Client: My target is an AraC family transcriptional regulator from Phytoactinopolyspora, possibly just one domain of it, and my binder is a nanobody.

The target sequence: MLDDAIGPDGQPVPDLELDLDVPDYVEHALRIIHKNPTEVISTAQLAQQVSIGERSLQLRFKRHLGVTPMAYVRAVRLDRIREILIDSRPGHGPTLDRISREWGFNHYGHFAAEYRNRFGERPNETLRRRPDATAT

The starting design: EVQLQASGGGLVQPGGSLRLSCAASGIDIIFLTMSWYRQAPGKQREVVATIRVVGNKSYQDSVEGRFTISRDMAKNTVYLQMNSLKPEDTAVYFCNAERILNPNNEYWGQGTQVTVSS

Folding the sequences together gives this model.
Amino acid sequence: MLDDAIGPDGQPVPDLELDLDVPDYVEHALRIIHKNPTEVISTAQLAQQVSIGERSLQLRFKRHLGVTPMAYVRAVRLDRIREILIDSRPGHGPTLDRISREWGFNHYGHFAAEYRNRFGERPNETLRRRPDATAT
Amino acid sequence: EVQLQASGGGLVQPGGSLRLSCAASGIDIIFLTMSWYRQAPGKQREVVATIRVVGNKSYQDSVEGRFTISRDMAKNTVYLQMNSLKPEDTAVYFCNAERILNPNNEYWGQGTQVTVSS
Repeated sequence: MLDDAIGPDGQPVPDLELDLDVPDYVEHALRIIHKNPTEVISTAQLAQQVSIGERSLQLRFKRHLGVTPMAYVRAVRLDRIREILIDSRPGHGPTLDRISREWGFNHYGHFAAEYRNRFGERPNETLRRRPDATAT
Repeated sequence: EVQLQASGGGLVQPGGSLRLSCAASGIDIIFLTMSWYRQAPGKQREVVATIRVVGNKSYQDSVEGRFTISRDMAKNTVYLQMNSLKPEDTAVYFCNAERILNPNNEYWGQGTQVTVSS
């Protein structure tokens, strides 16, 4: 599966030569990202994993998703962090600095800004607003 | 085979709330742009809200601020939270999914009736 998307000359395989049931390069990349978003550290690495050129992967992501591959990776990481913060129990949740680093954000200020841009609130606001769980 | 199961409609008073659910099977919603449409009697079907693969959302002007589209990847489900409902929101609501790389792979759920009656 990973090797059948690039022709022997390094050019993309035309759609007419592919079985319509074969997953596309972008969809394959999305599966890799959602499975282990912290292990995807560069577009070049991701492109190699789906057997397509880096520039081709960039163009396909822009065309179909409107974002770069690494911007999408960061969006998935932010979504995972938010799920953790929403599910945090009263008492001890992870520190925001530690969780941001565990998910690959090297600068807390940049992380907090990206988080707010995506969710409309700061990470500590999410953590303080506990989900309305049925636990009493 | 890809299937969409919409649910959550009902009868509600003006100012009330409902949450519609659209459960997908046969495909992960990570590959889908998902939308809610509605069709009132005698009117054309119109898009109400969309959530794209990247997670960005868009809304029809008449529902923005009152309706929220969201998704739960673990349940493979998309939601439409409808607050401050008005009689003009009365319609059959449909969920729709379009695979990002093949626009001919469009899927429709069955409709669920929403009635807002004073």

How does it sit?

Consultant: Every structure and outcome here is computed; none comes from measurement. Numbering is sequential along each chain, with no antibody scheme.

In the binder's CDR1, D28 forms a salt bridge with target R31, I30 rests against target H34, and F31 lies across target E27, L30 and R31. In CDR2, V53 contacts target L65 and Y72, while V54 meets target V67 and Y72 and makes a backbone hydrogen bond to target R118. Framework R71 lies near that same arginine, positive beside positive. In CDR3, R99 pairs with target E27, I100 touches target L65, and L101 nestles among target D24, V26, E27 and H64.

Client: For the first round, I need something at least as good as that. Does F31W/R99I/L101M clear the bar?

Consultant: No, it is predicted to fall far short. The variant has no reliable placement on the target, so there are no new contacts to inspect. All three original side chains touch target E27, and isoleucine cannot replace the arginine's salt bridge. That may contribute, but the mutations cannot be judged separately. The start remains the working design.

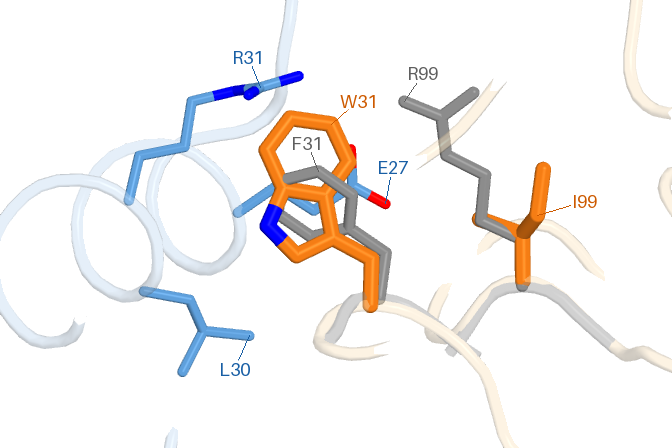
F31W and R99I laid onto the earlier pose near target E27, L30 and R31, with old side chains gray, new ones orange and target residues blue. These views use one predicted model apiece and draw its polar contacts as dashes; some don't hold up in repeat predictions, and the text doesn't count them.

Client: Is the effect of F31L/R99P/I100V on affinity enhancing, neutral or detrimental?

Consultant: Strongly detrimental, by prediction, and again without a trustworthy pose. Leucine and valine are smaller than the residues they replace, offering less surface to target L30 and L65 respectively. Proline removes the charge facing target E27 and constrains the CDR3 backbone. Any of these could matter.

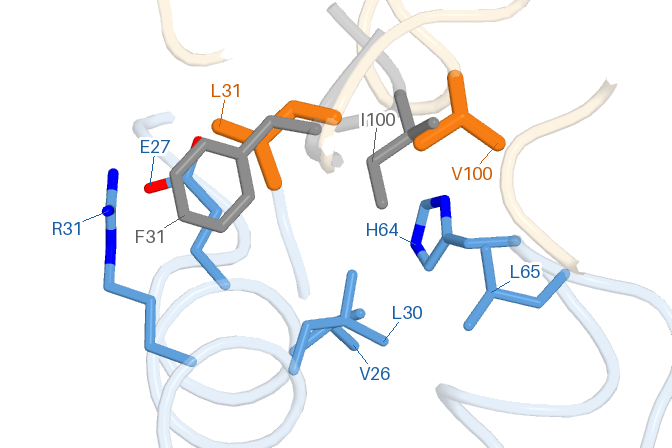
F31L and I100V with target V26, E27, L30, R31, H64 and L65.

Client: Is K57T an upgrade or a downgrade?

Consultant: Neither; the prediction is a sideways move. The pose shifts, but neither lysine nor threonine at this CDR2 position holds a lasting contact with the target, which probably explains the indifference. K57 stays.

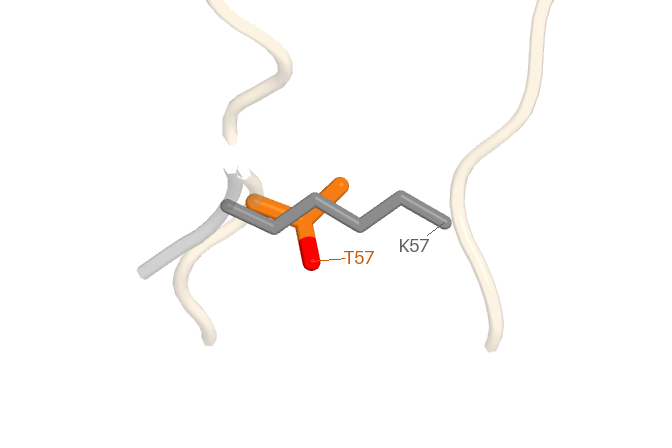
K57T, with no target residue near enough to be drawn.

Client: Suppose R99F goes in alone. What happens to binding?

Consultant: It is expected to weaken drastically. No convincing pose remains, and this time a single mutation is responsible. The arginine both lies against target E27 and complements its negative charge. Phenylalanine has bulk but cannot pair with a carboxylate, so I infer that the salt bridge helps anchor CDR3. Losing it could also account for the first two rounds.

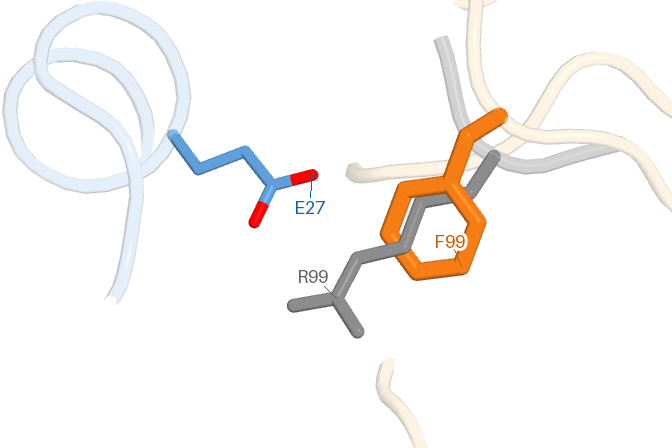
R99F laid onto the earlier pose beside target E27.

Client: What's the verdict on D28E/I30Y/V54P?

Consultant: Favorable: stronger predicted binding. In a shifted pose, binder Y30 spreads over target L30, R31 and H34, where isoleucine reaches only H34. Binder P54 keeps the valine's contacts and backbone hydrogen bond, and adds target L65. A broad aromatic ring suits a helix face, and proline brings a compact nonpolar ring that may steady CDR2.

There are apparent costs: binder E28 gives up the salt bridge with target R31, and framework D72 comes near target E83, both negative. The wider packing plausibly outweighs them, though no single mutation can take the credit. All three enter the working design.

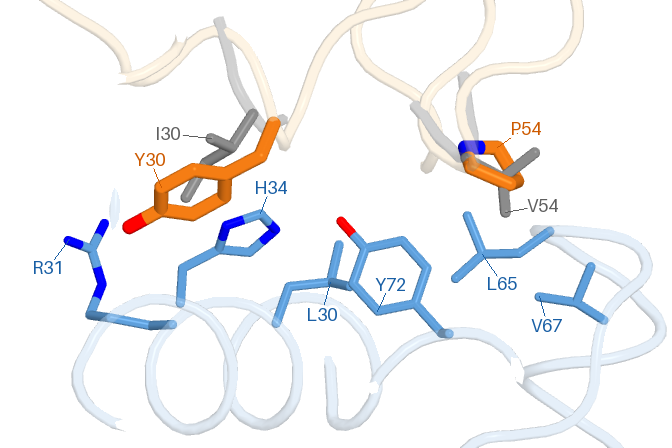
V54P and I30Y with target L30, R31, H34, L65, V67 and Y72.

Client: Does P103R at least equal that new working design?

Consultant: Yes, it is predicted to match it, but no more. The CDR3 proline has no stable contact, and arginine only grazes target L18 and D19. The pose moves and binder D72 leaves target E83, with no evident net benefit. We keep P103.

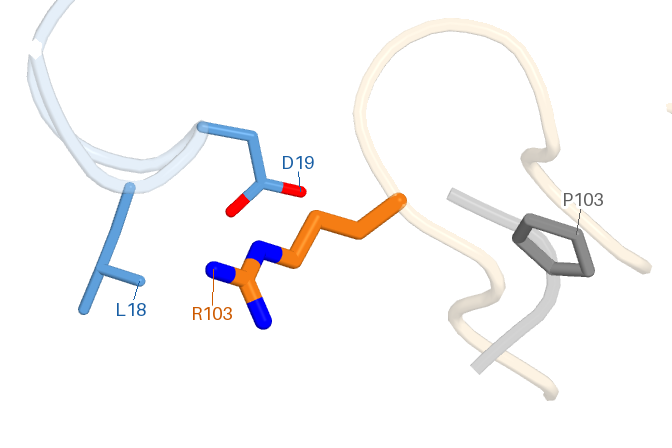
P103R near target L18 and D19, with the old binder laid onto the new pose.

Client: How would you classify G26F/Y30V/L101I?

Consultant: Detrimental to predicted affinity. Binder position 26 stays out of contact, while V30 retains only target H34, losing L30 and R31. Binder I101 keeps the leucine's partners and picks up target V26. As the pose shifts, binder E28 bridges to target R31, binder I100 gains a backbone hydrogen bond to target H64, and the like-charge pairing with target E83 disappears. Those gains are not enough; losing the tyrosine's coverage is a plausible reason, though not an isolated one.

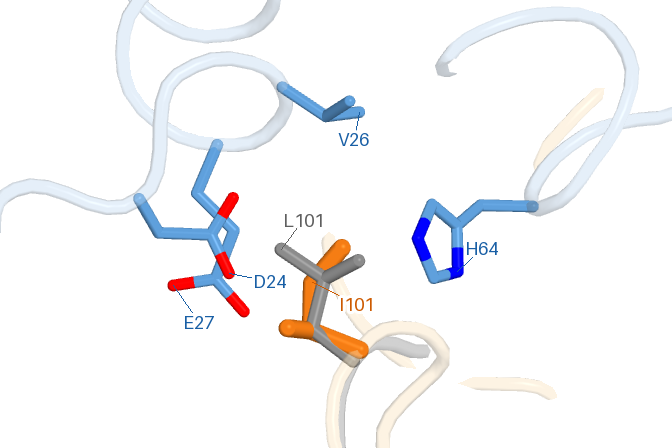
L101I among target D24, V26, E27 and H64.

Client: And V53I, upgrade or downgrade?

Consultant: A predicted downgrade. Isoleucine meets the same target residues as valine, L65 and Y72, so its extra carbon finds no new partner. Meanwhile binder Y30 loses its contact with target R31. Perhaps the larger side chain nudges the neighboring loop, but the contacts only hint at that. V53 stays.

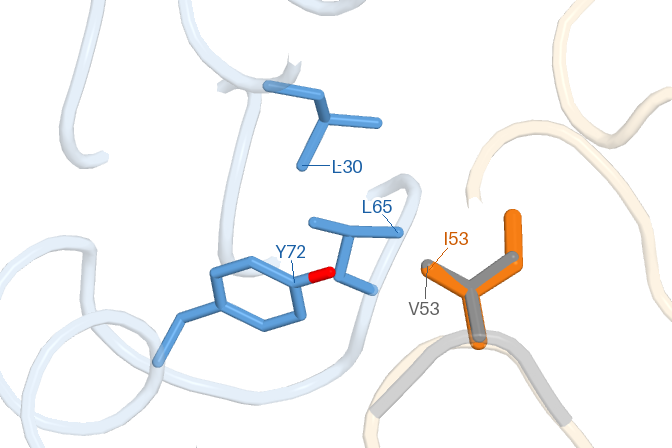
V53I with target L30, L65 and Y72.

Client: What would P54A/I100N/L101F do to binding?

Consultant: It would probably weaken, according to the prediction. Binder A54 preserves the backbone hydrogen bond to target R118 but loses the proline's packing against L65, V67 and Y72. Binder I100 brushes target V26, E27, L30 and L65, whereas polar asparagine brushes only H64. Binder F101 holds target H64 but lets go of D24 and E27. Both loops lose packing, so the blame cannot be pinned on one mutation.

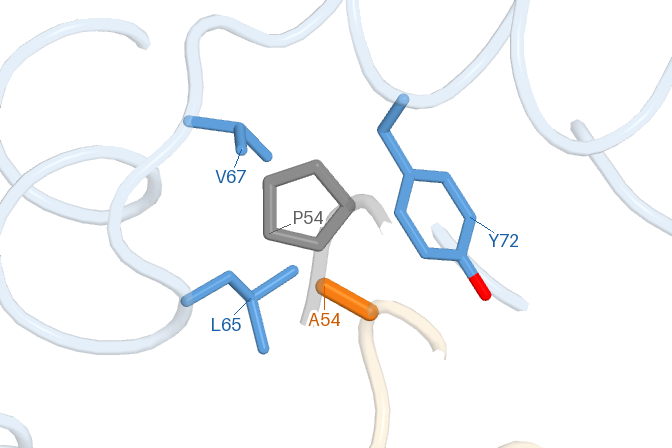
P54A with target L65, V67 and Y72.

Client: What's your verdict on N102R?

Consultant: Favorable, with tighter binding predicted. Asparagine at this CDR3 position has no persistent partner. With a shift in pose, arginine hydrogen-bonds to the backbone of target L20 and V22 and forms a salt bridge with target E27, which binder R99 also engages. Its long reach and several hydrogen-bond donors suit a spot where backbone carbonyls lie near an acid. This mutation comes alone, so it earns the credit and joins the working design.

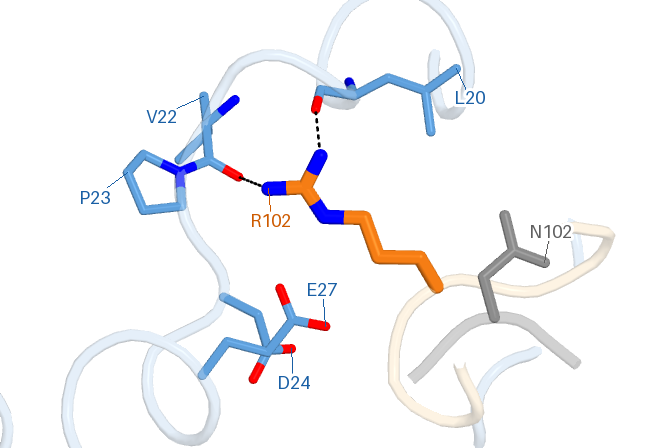
N102R with target L20, V22, P23, D24 and E27, the old binder laid onto the new pose.

Client: With the bar now there, does F31L/L101F/P103R clear it?

Consultant: No, its predicted binding falls short. Binder L31 keeps target E27 and L30 but loses R31. Binder F101 adds target D24 and L65, binder R103 settles against target L20, and binder E28 pairs with target R31. However, binder R102 loses its hydrogen bond to target V22. The new contacts seem not to compensate for the ones given up.

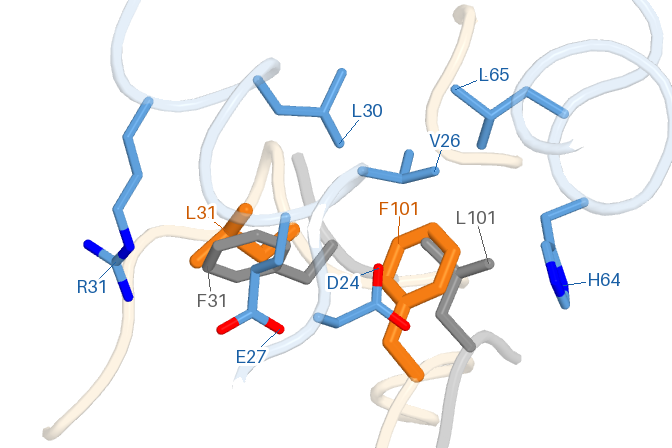
L101F and F31L with target D24, V26, E27, L30, R31, H64 and L65.

Client: Enhancing, neutral or detrimental for R99Y/I100S/P103R?

Consultant: Detrimental, as modelled. Binder Y99 lies against target E27 and hydrogen-bonds to it, but a neutral hydroxyl replaces a charge pair. Binder S100 loses the isoleucine's light touch on target H64 and L65, and binder R103 finds no steady partner. Binder L101 and R102 both gain target P23, and R102 adds a salt bridge with target D24 while losing its bond to V22. The result fits a preference for arginine at 99, though three mutations share it.

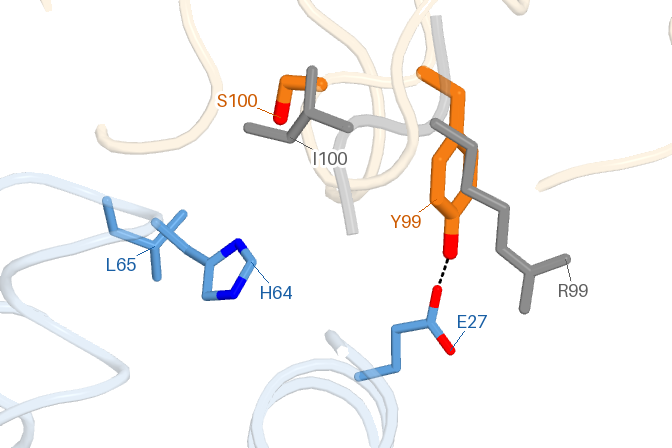
R99Y and I100S with target E27, H64 and L65.

Client: Is Y30I/R99H/L101W an upgrade or a downgrade?

Consultant: A large predicted downgrade. Binder I30 falls back to target H34 alone, and the shorter, mostly neutral H99 scarcely reaches target E27. Binder W101 extends to target P23, L30 and L65 and hydrogen-bonds to H64, and binder E28 pairs with target R31. Yet binder P54 slips off target V67, and binder R102 loses target V22. A large ring can collect contacts while the interface as a whole deteriorates.

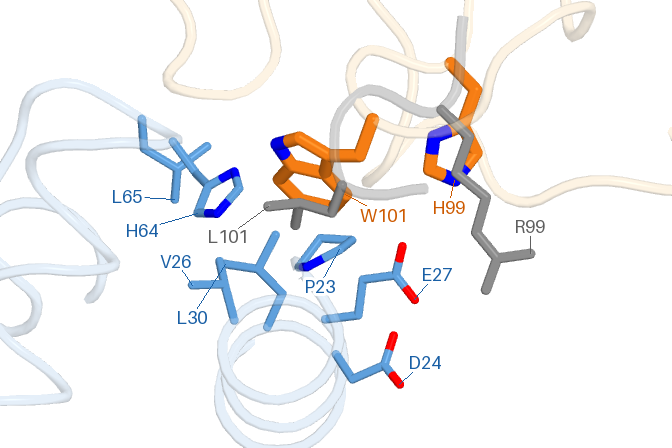
L101W and R99H with target P23, D24, V26, E27, L30, H64 and L65.

Client: Suppose L101F is introduced by itself. What happens?

Consultant: Binding is expected to weaken. Phenylalanine keeps the leucine's contacts with target V26, E27 and H64 and adds P23, so locally it looks fine. The losses are elsewhere: binder P54 again leaves target V67, and binder R102 loses its bond to target V22. Since the tryptophan variant shows the same losses, I infer that a bulky ring here disturbs how the other residues sit. L101 stays.

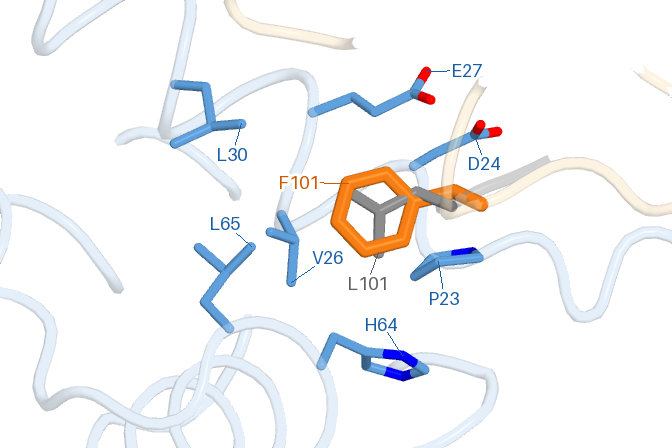
L101F with target P23, D24, V26, E27, L30, H64 and L65.

Client: And the verdict on Y30F/F31L/P54A?

Consultant: Unfavorable: weaker predicted binding. Binder F30 keeps all three of the tyrosine's partners, but L31 again loses target R31. Binder A54 retains only target V67, losing L65, Y72 and the hydrogen bond to R118. Binder E28 pairs with target R31 without rescuing the design. The two smaller side chains are the likelier cause, so this says little about the tyrosine's hydroxyl.

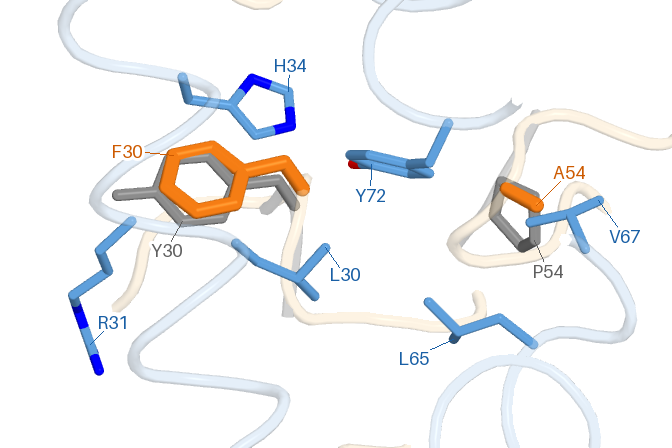
Y30F and P54A with target L30, R31, H34, L65, V67 and Y72.

Client: Which design comes out best overall?

Consultant: The one carrying D28E/I30Y/V54P/N102R. It is predicted to bind far better than the start, with a confidently modelled interface.

Its sequence: EVQLQASGGGLVQPGGSLRLSCAASGIEIYFLTMSWYRQAPGKQREVVATIRVPGNKSYQDSVEGRFTISRDMAKNTVYLQMNSLKPEDTAVYFCNAERILRPNNEYWGQGTQVTVSS

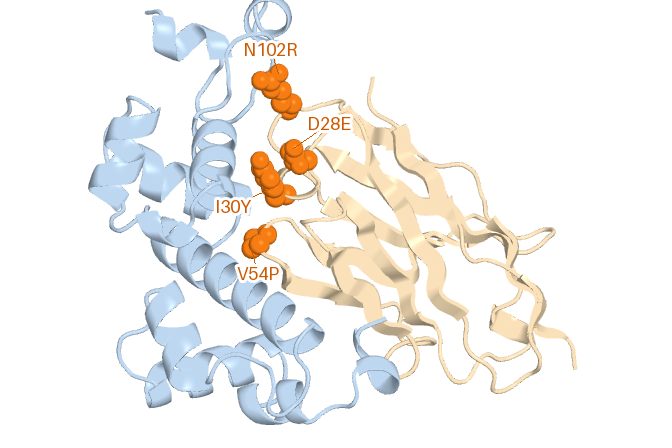
The whole final complex, with the target pale blue, the binder pale orange and side chains that differ from the start as orange spheres.

Client: So what does this target want from a binder?

Consultant: The predictions favor positive charge at target E27, supplied by binder R99 and R102, with R102 also bonding to the backbone of target L20 and V22. They favor aromatic residues at binder 30 and 31, covering target L30, R31 and H34, and compact nonpolar ones in CDR2: V53 against target L65, and P54 against L65, V67 and Y72 with its backbone bonded to R118. The preferences at 30, 31 and 54 rest on combined mutations, so they are less certain. At binder 101, leucine suits target V26, E27 and H64.

The predictions argue against removing the arginine at 99, enlarging 53, putting rings at 101, or shrinking 30, 31 and 54. The substitutions at 57 and 103 offer no gain. Nor is a salt bridge from binder E28 to target R31 worth trading other contacts for: it appears repeatedly in designs predicted to bind more weakly.